Q: What is the starting design, and how does it sit?

A: It is a 72-residue helical minibinder against an AMP-binding enzyme from Micrococcales. Its second helix lies along the target's Gly5, Leu36 and Met37, while its third covers the target's Phe7 and Tyr71. All structures and binding outcomes here are computed and would need testing in the laboratory.

Target: MFIVGGFNVYPAEIENVLRQHPAVNESAVVGVDDELMGSVGRAYVALLHDADPMPGADDLAAFCKTRLANYKVPRSFVIVNDFPRNSTGKVLKSKL

Starting binder: SREKREALERLERIYELAKRVGASERAFRFAERVISKIKGDEIDPRYLRDLLDSMLEELERRERRKRRRASQ

Q: What does the first step, Leu48Val, Leu51Lys and Ser54Thr, do?

A: The binder's Leu48 grazes the target's Leu36, and Leu51 rests on target Met37 and Tyr71. Ser54 meets target Ala69 and Asn70 and hydrogen-bonds to the Tyr71 backbone. The variant is a far poorer predicted binder, with no reliable placement. Putting a charge on a hydrophobic patch may contribute, but the substitutions cannot be separated.

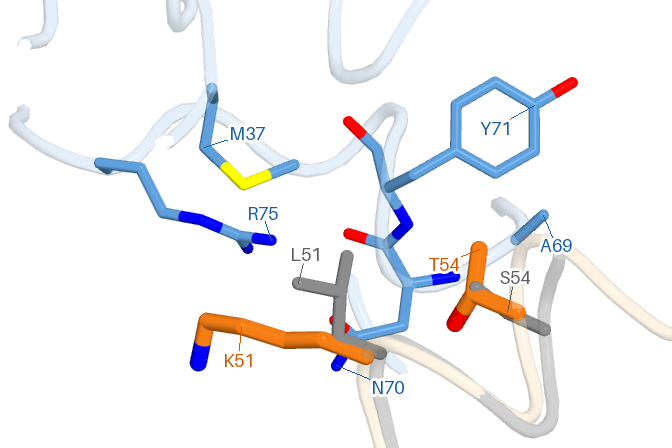
Leu51Lys and Ser54Thr are overlaid on the earlier pose near target Met37, Asn70 and Tyr71, with old side chains gray, new ones orange and target residues blue. Throughout, dashed lines are the polar contacts of just the one model drawn; the description keeps to bonds found in a majority of the models.

Q: What about Gly22Asn?

A: Gly22 sits in a binder loop without lasting target contact. The modelled interface is essentially unchanged, probably because asparagine also stays clear of the target. The starting design remains the current lead.

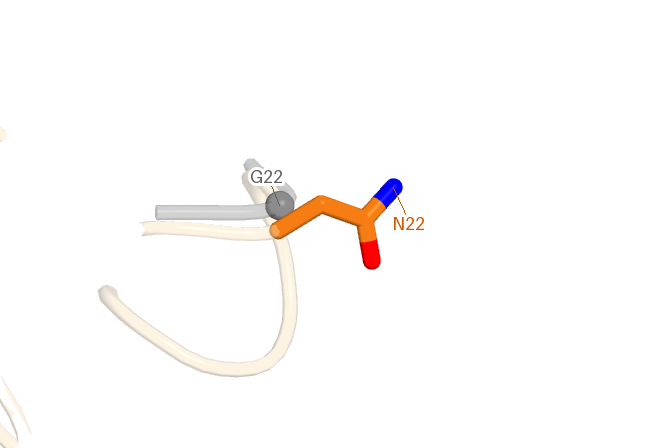
Gly22Asn is shown with no target residue close enough to draw.

Q: And Met55Arg?

A: Met55, in the third helix, nestles against target Gly5, Phe7 and Tyr71. This substitution is computed to be strongly unfavorable, leaving the binding position uncertain. The largely nonpolar site probably cannot compensate for burying arginine's charge.

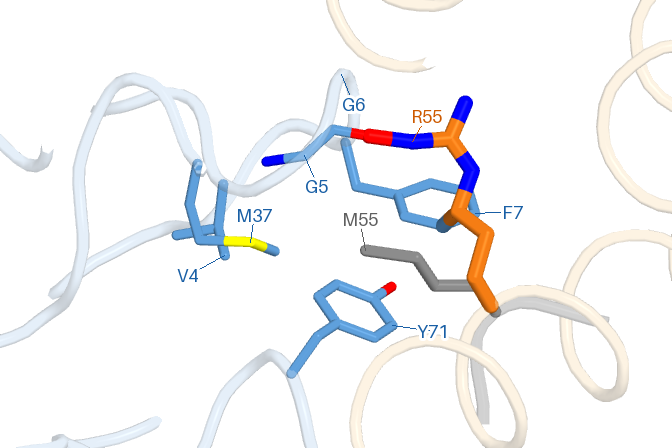
Met55Arg is shown near target Gly5, Phe7 and Tyr71.

Q: How do Ala27Lys, Arg33Asn and Leu51Asn fare?

A: Ala27 skims target Gly5, Gly6 and Phe7, Arg33 hydrogen-bonds to the target's Leu36 backbone, and Leu51 covers target Met37 and Tyr71. The modelled interface deteriorates sharply, and no dependable pose emerges. Crowding at 27, shorter reach at 33 or lost hydrophobic contact at 51 could each be responsible.

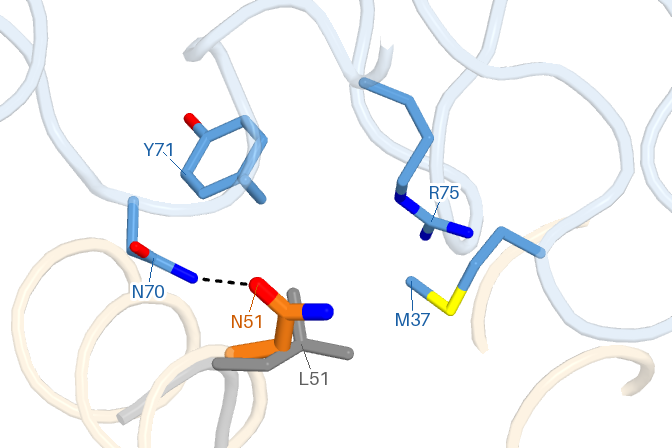
Leu51Asn is shown near target Met37, Asn70 and Tyr71.

Q: What happens with Arg26Gly and Arg33Lys?

A: Both lie in the second helix, where Arg26 leans on target Ile3 and Arg33 bonds to the target's Leu36 backbone. The pair outperforms the starting design in silico and becomes the current lead. Gly26 only brushes target Gly5 and Gly6, while Lys33 lies against target Leu36 and hydrogen-bonds to its backbone and that of Glu35. A better grip on this loop may explain the gain, though removing bulk at 26 could also matter.

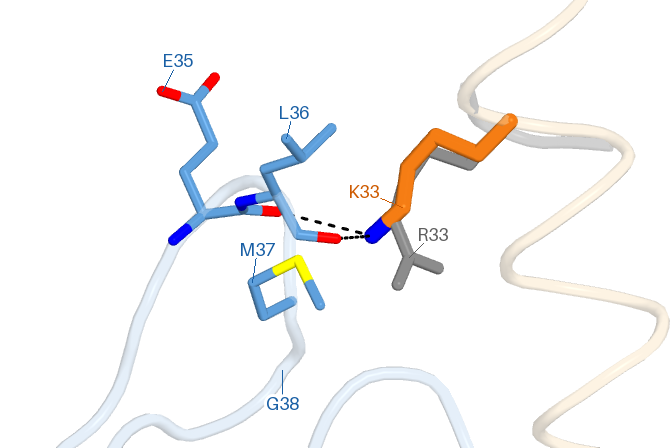
Arg33Lys is shown near target Glu35, Leu36 and Met37.

Q: What about Phe30Trp, Glu58Arg and Leu59Tyr?

A: Phe30 sits against target Gly5 and Met37, while Glu58 and Leu59 flank target Phe7. The combination underperforms badly in silico, with no trustworthy docking. Larger side chains may overfill the interface, and the charge reversal is another suspect.

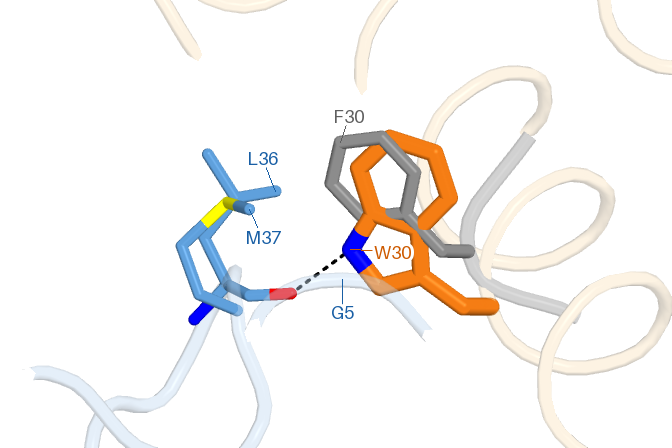
Phe30Trp is shown near target Gly5, Leu36 and Met37.

Q: And Leu51Trp with Leu59Ile?

A: Leu51 contacts target Met37 and Tyr71, and Leu59 contacts target Phe7. The result is a much poorer predicted binder that finds no settled position. Both replacements are hydrophobic, so shape probably matters: tryptophan is bulky, and isoleucine branches close to the backbone.

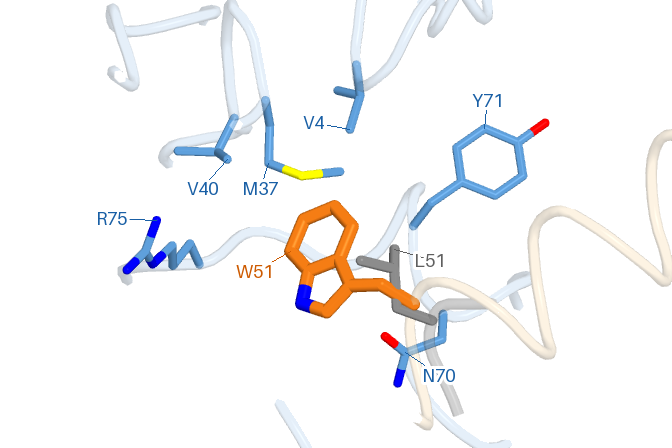
Leu51Trp is shown near target Met37, Tyr71 and Arg75.

Q: What does Val34Ala do?

A: Val34, in the second helix, presses against target Leu36. Trimming it is computed to be favorable, and Ala34 joins the current lead. Alanine only grazes Leu36, but the binder's Phe30 now reaches that residue. The smaller side chain seemingly lets the target loop settle against the aromatic ring.

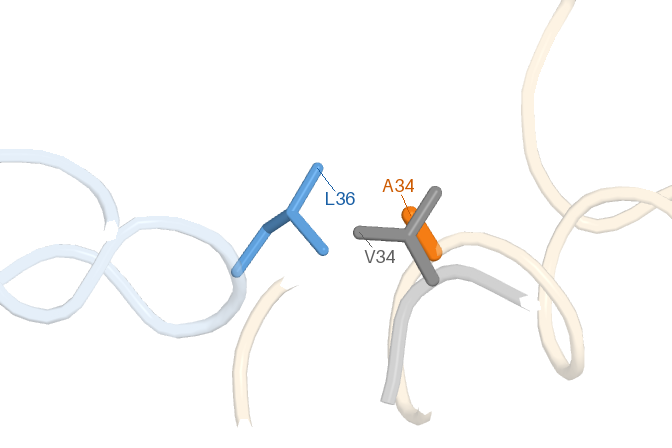
Val34Ala is shown beside target Leu36.

Q: How does Glu58Met fare?

A: Glu58 lies against target Phe7. The modelled interface deteriorates greatly, and the pose becomes unreliable. The contacts do not explain this, since methionine could suit an aromatic neighbor. Perhaps this position benefits from a charged tip facing water.

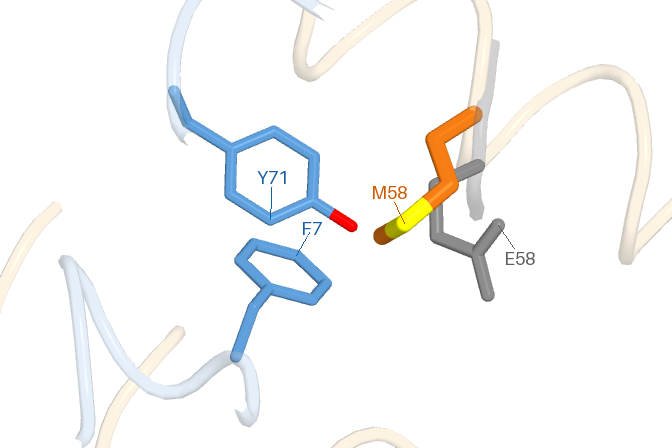
Glu58Met is shown near target Phe7 and Tyr71.

Q: What about Phe30Ala with Lys33Arg?

A: Phe30 spans target Gly5, Leu36 and Met37, while Lys33 touches target Leu36 and bonds to the Glu35 backbone. This pair is computed to be highly unfavorable. Ala30 retains only Gly5, and the binder's Met55 shifts from target Gly5 and Tyr71 toward Met37. Arg33 still bonds to the loop backbone, so the missing ring is the likelier cause.

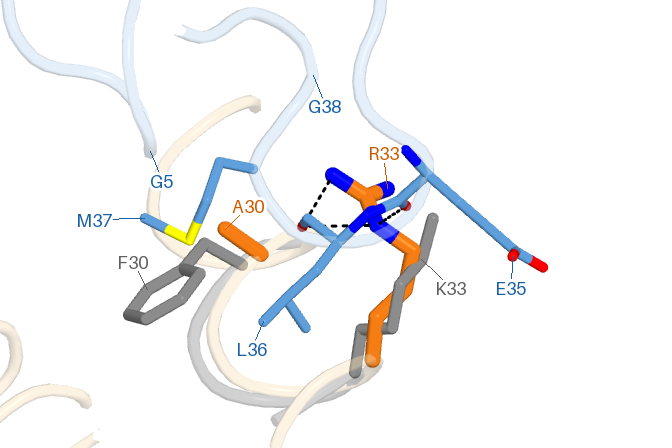
Lys33Arg and Phe30Ala are shown near target Gly5, Glu35, Leu36 and Met37.

Q: And Lys37Tyr, Met55Phe and Glu58Tyr?

A: The binder's Lys37 forms a salt bridge with target Glu35 and touches Leu36. Met55 sits among target Gly5, Phe7 and Tyr71, and Glu58 adjoins Phe7. The variant falls far below the current lead in silico, without a credible pose. Tyrosine cannot keep the salt bridge, and rigid rings may fit poorly where flexible chains lay.

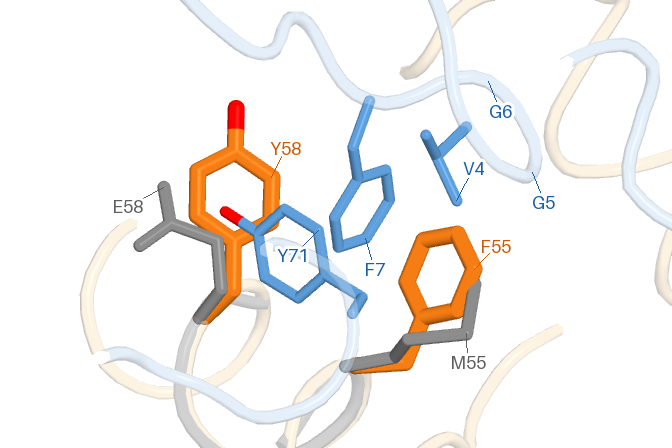
Met55Phe and Glu58Tyr are overlaid on the earlier pose near target Gly5, Phe7 and Tyr71.

Q: What comes of Phe30Tyr and Lys33Glu?

A: Phe30 covers target Gly5, Leu36 and Met37, and Lys33 holds the target's Glu35 backbone. Predicted binding is far poorer, and the placement is uncertain. Tyrosine may bury an unpaired hydroxyl, while glutamate cannot donate lysine's hydrogen bond and may repel target Glu35.

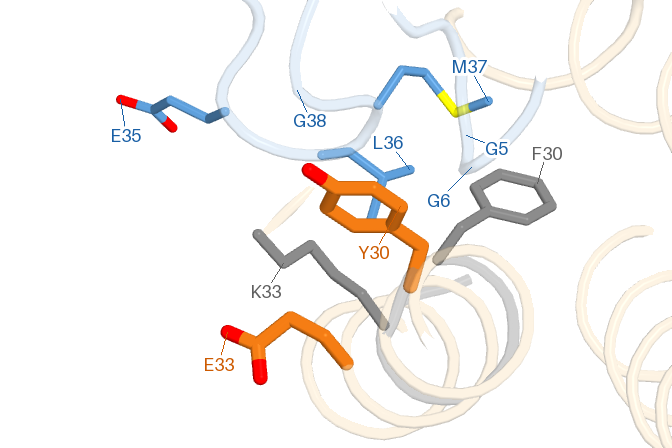
Phe30Tyr and Lys33Glu are shown near target Gly5, Glu35, Leu36 and Met37.

Q: What about Ser24Arg, Ala27Val and Glu63Leu?

A: Ser24, in a binder loop, hydrogen-bonds to the target's Gly6 backbone. Ala27 skims target Gly5, Gly6 and Phe7, and Glu63 has no lasting target contact. The modelled interface improves, and all three enter the current lead. Val27 sits snugly against Gly6 and Phe7, Arg24 gives up the hydrogen bond and grazes target Asn8, and Leu63 stays clear. The binder's Lys37 also gains close contact with target Glu35. Valine plausibly fills spare room, though its effect is not isolated.

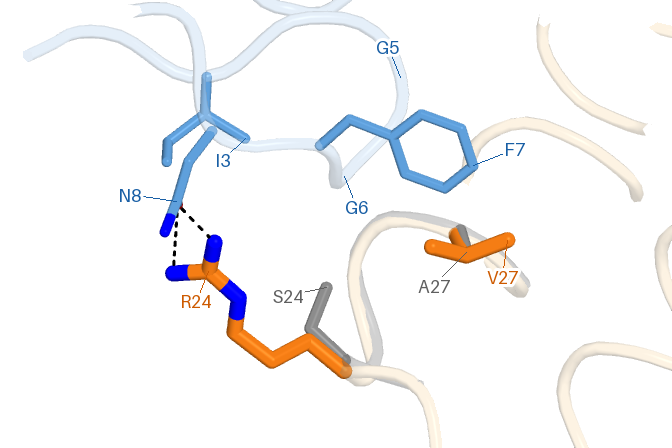
Ala27Val and Ser24Arg are shown near target Gly6, Phe7 and Asn8.

Q: How do Lys4Ala, Ile38Val and Arg62Gln fare?

A: The binder's Lys4 and Ile38 make no persistent target contact, and Arg62 just brushes target Phe7. The variant performs about equally in silico and is not carried forward. Gln62 still brushes Phe7, and close contact with target Glu35 passes from Lys37 to Lys33. The substituted positions are probably too peripheral to matter much.

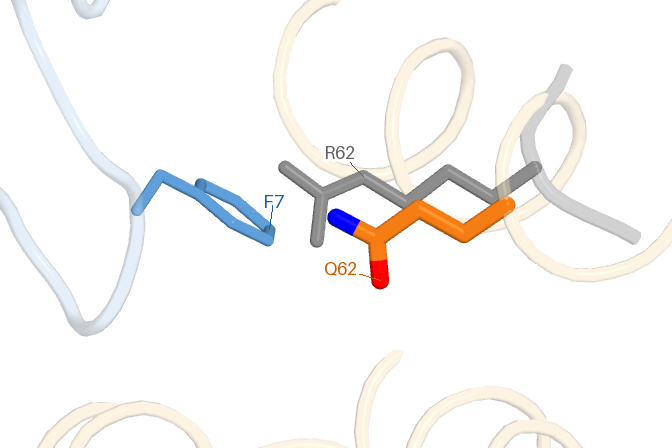
Arg62Gln is shown beside target Phe7.

Q: And Leu48Phe, Ser54Val and Leu59His?

A: Leu48 lightly touches target Leu36, Ser54 fits beside target Ala69 and Asn70 while bonding to the Tyr71 backbone, and Leu59 meets target Phe7. The set is computed to be very unfavorable, with no convincing pose. Valine lacks serine's hydroxyl and histidine is more polar than leucine, but neither can be singled out.

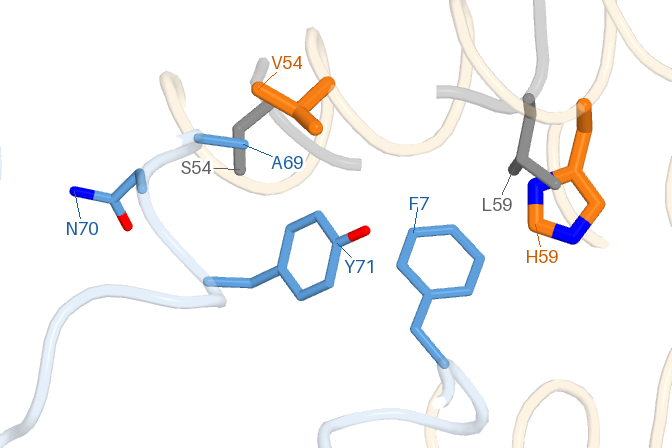
Ser54Val and Leu59His are shown near target Phe7, Ala69, Asn70 and Tyr71.

Q: What do Glu3Asp, Arg24Ser and Arg62Gln do?

A: The binder's Glu3 has no steady contact, while Arg24 and Arg62 graze target Asn8 and Phe7, respectively. Predicted binding is about the same, so the current lead stays. Ser24 regains its bond to the target's Gly6 backbone, and Gln62 remains marginal. This suggests that Arg24 contributed little to the earlier gain.

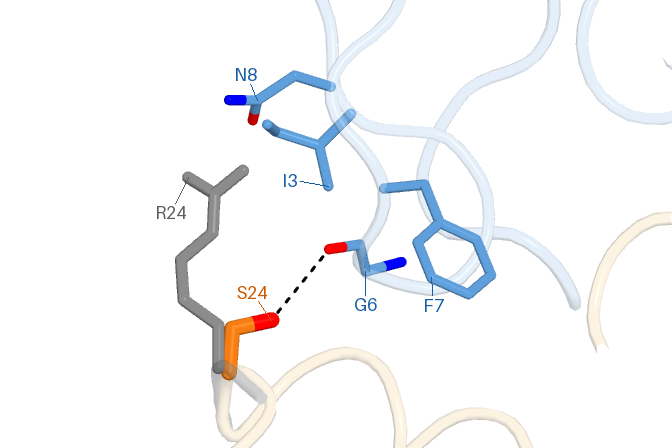
Arg24Ser is shown near target Gly6, Phe7 and Asn8.

Q: Which design is best overall?

A: It carries Ser24Arg, Arg26Gly, Ala27Val, Arg33Lys, Val34Ala and Glu63Leu. It is a far better predicted binder than the start, with a confidently modelled interface.

Final binder: SREKREALERLERIYELAKRVGAREGVFRFAEKAISKIKGDEIDPRYLRDLLDSMLEELERRLRRKRRRASQ

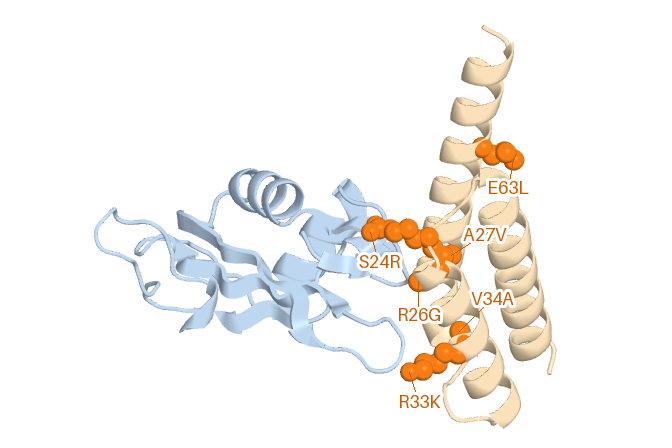
The final complex shows the target in pale blue and the binder in pale orange, with side chains that differ from the start as orange spheres.

Q: What does this target want from a binder?

A: The predictions favor a closely fitted hydrophobic center: Phe30 over target Gly5, Leu36 and Met37, with Leu51, Met55 and Leu59 across target Met37, Tyr71 and Phe7. Modest side chains suit its borders, with valine at 27 beside target Gly6 and Phe7, and alanine at 34 leaving room for target Leu36.

They also favor a polar rim. Lys33 and Lys37 engage the backbone and charge of target Glu35, little Ser54 bonds to the target's Tyr71 backbone, and Glu58 lies beside target Phe7 and Tyr71.

Arginine at 55 and methionine at 58 are each computed to be damaging alone. Combined substitutions give less certain warnings against resizing Phe30, putting polar residues at 51, branching at 54, placing an acid at 33 or crowding the center with larger rings.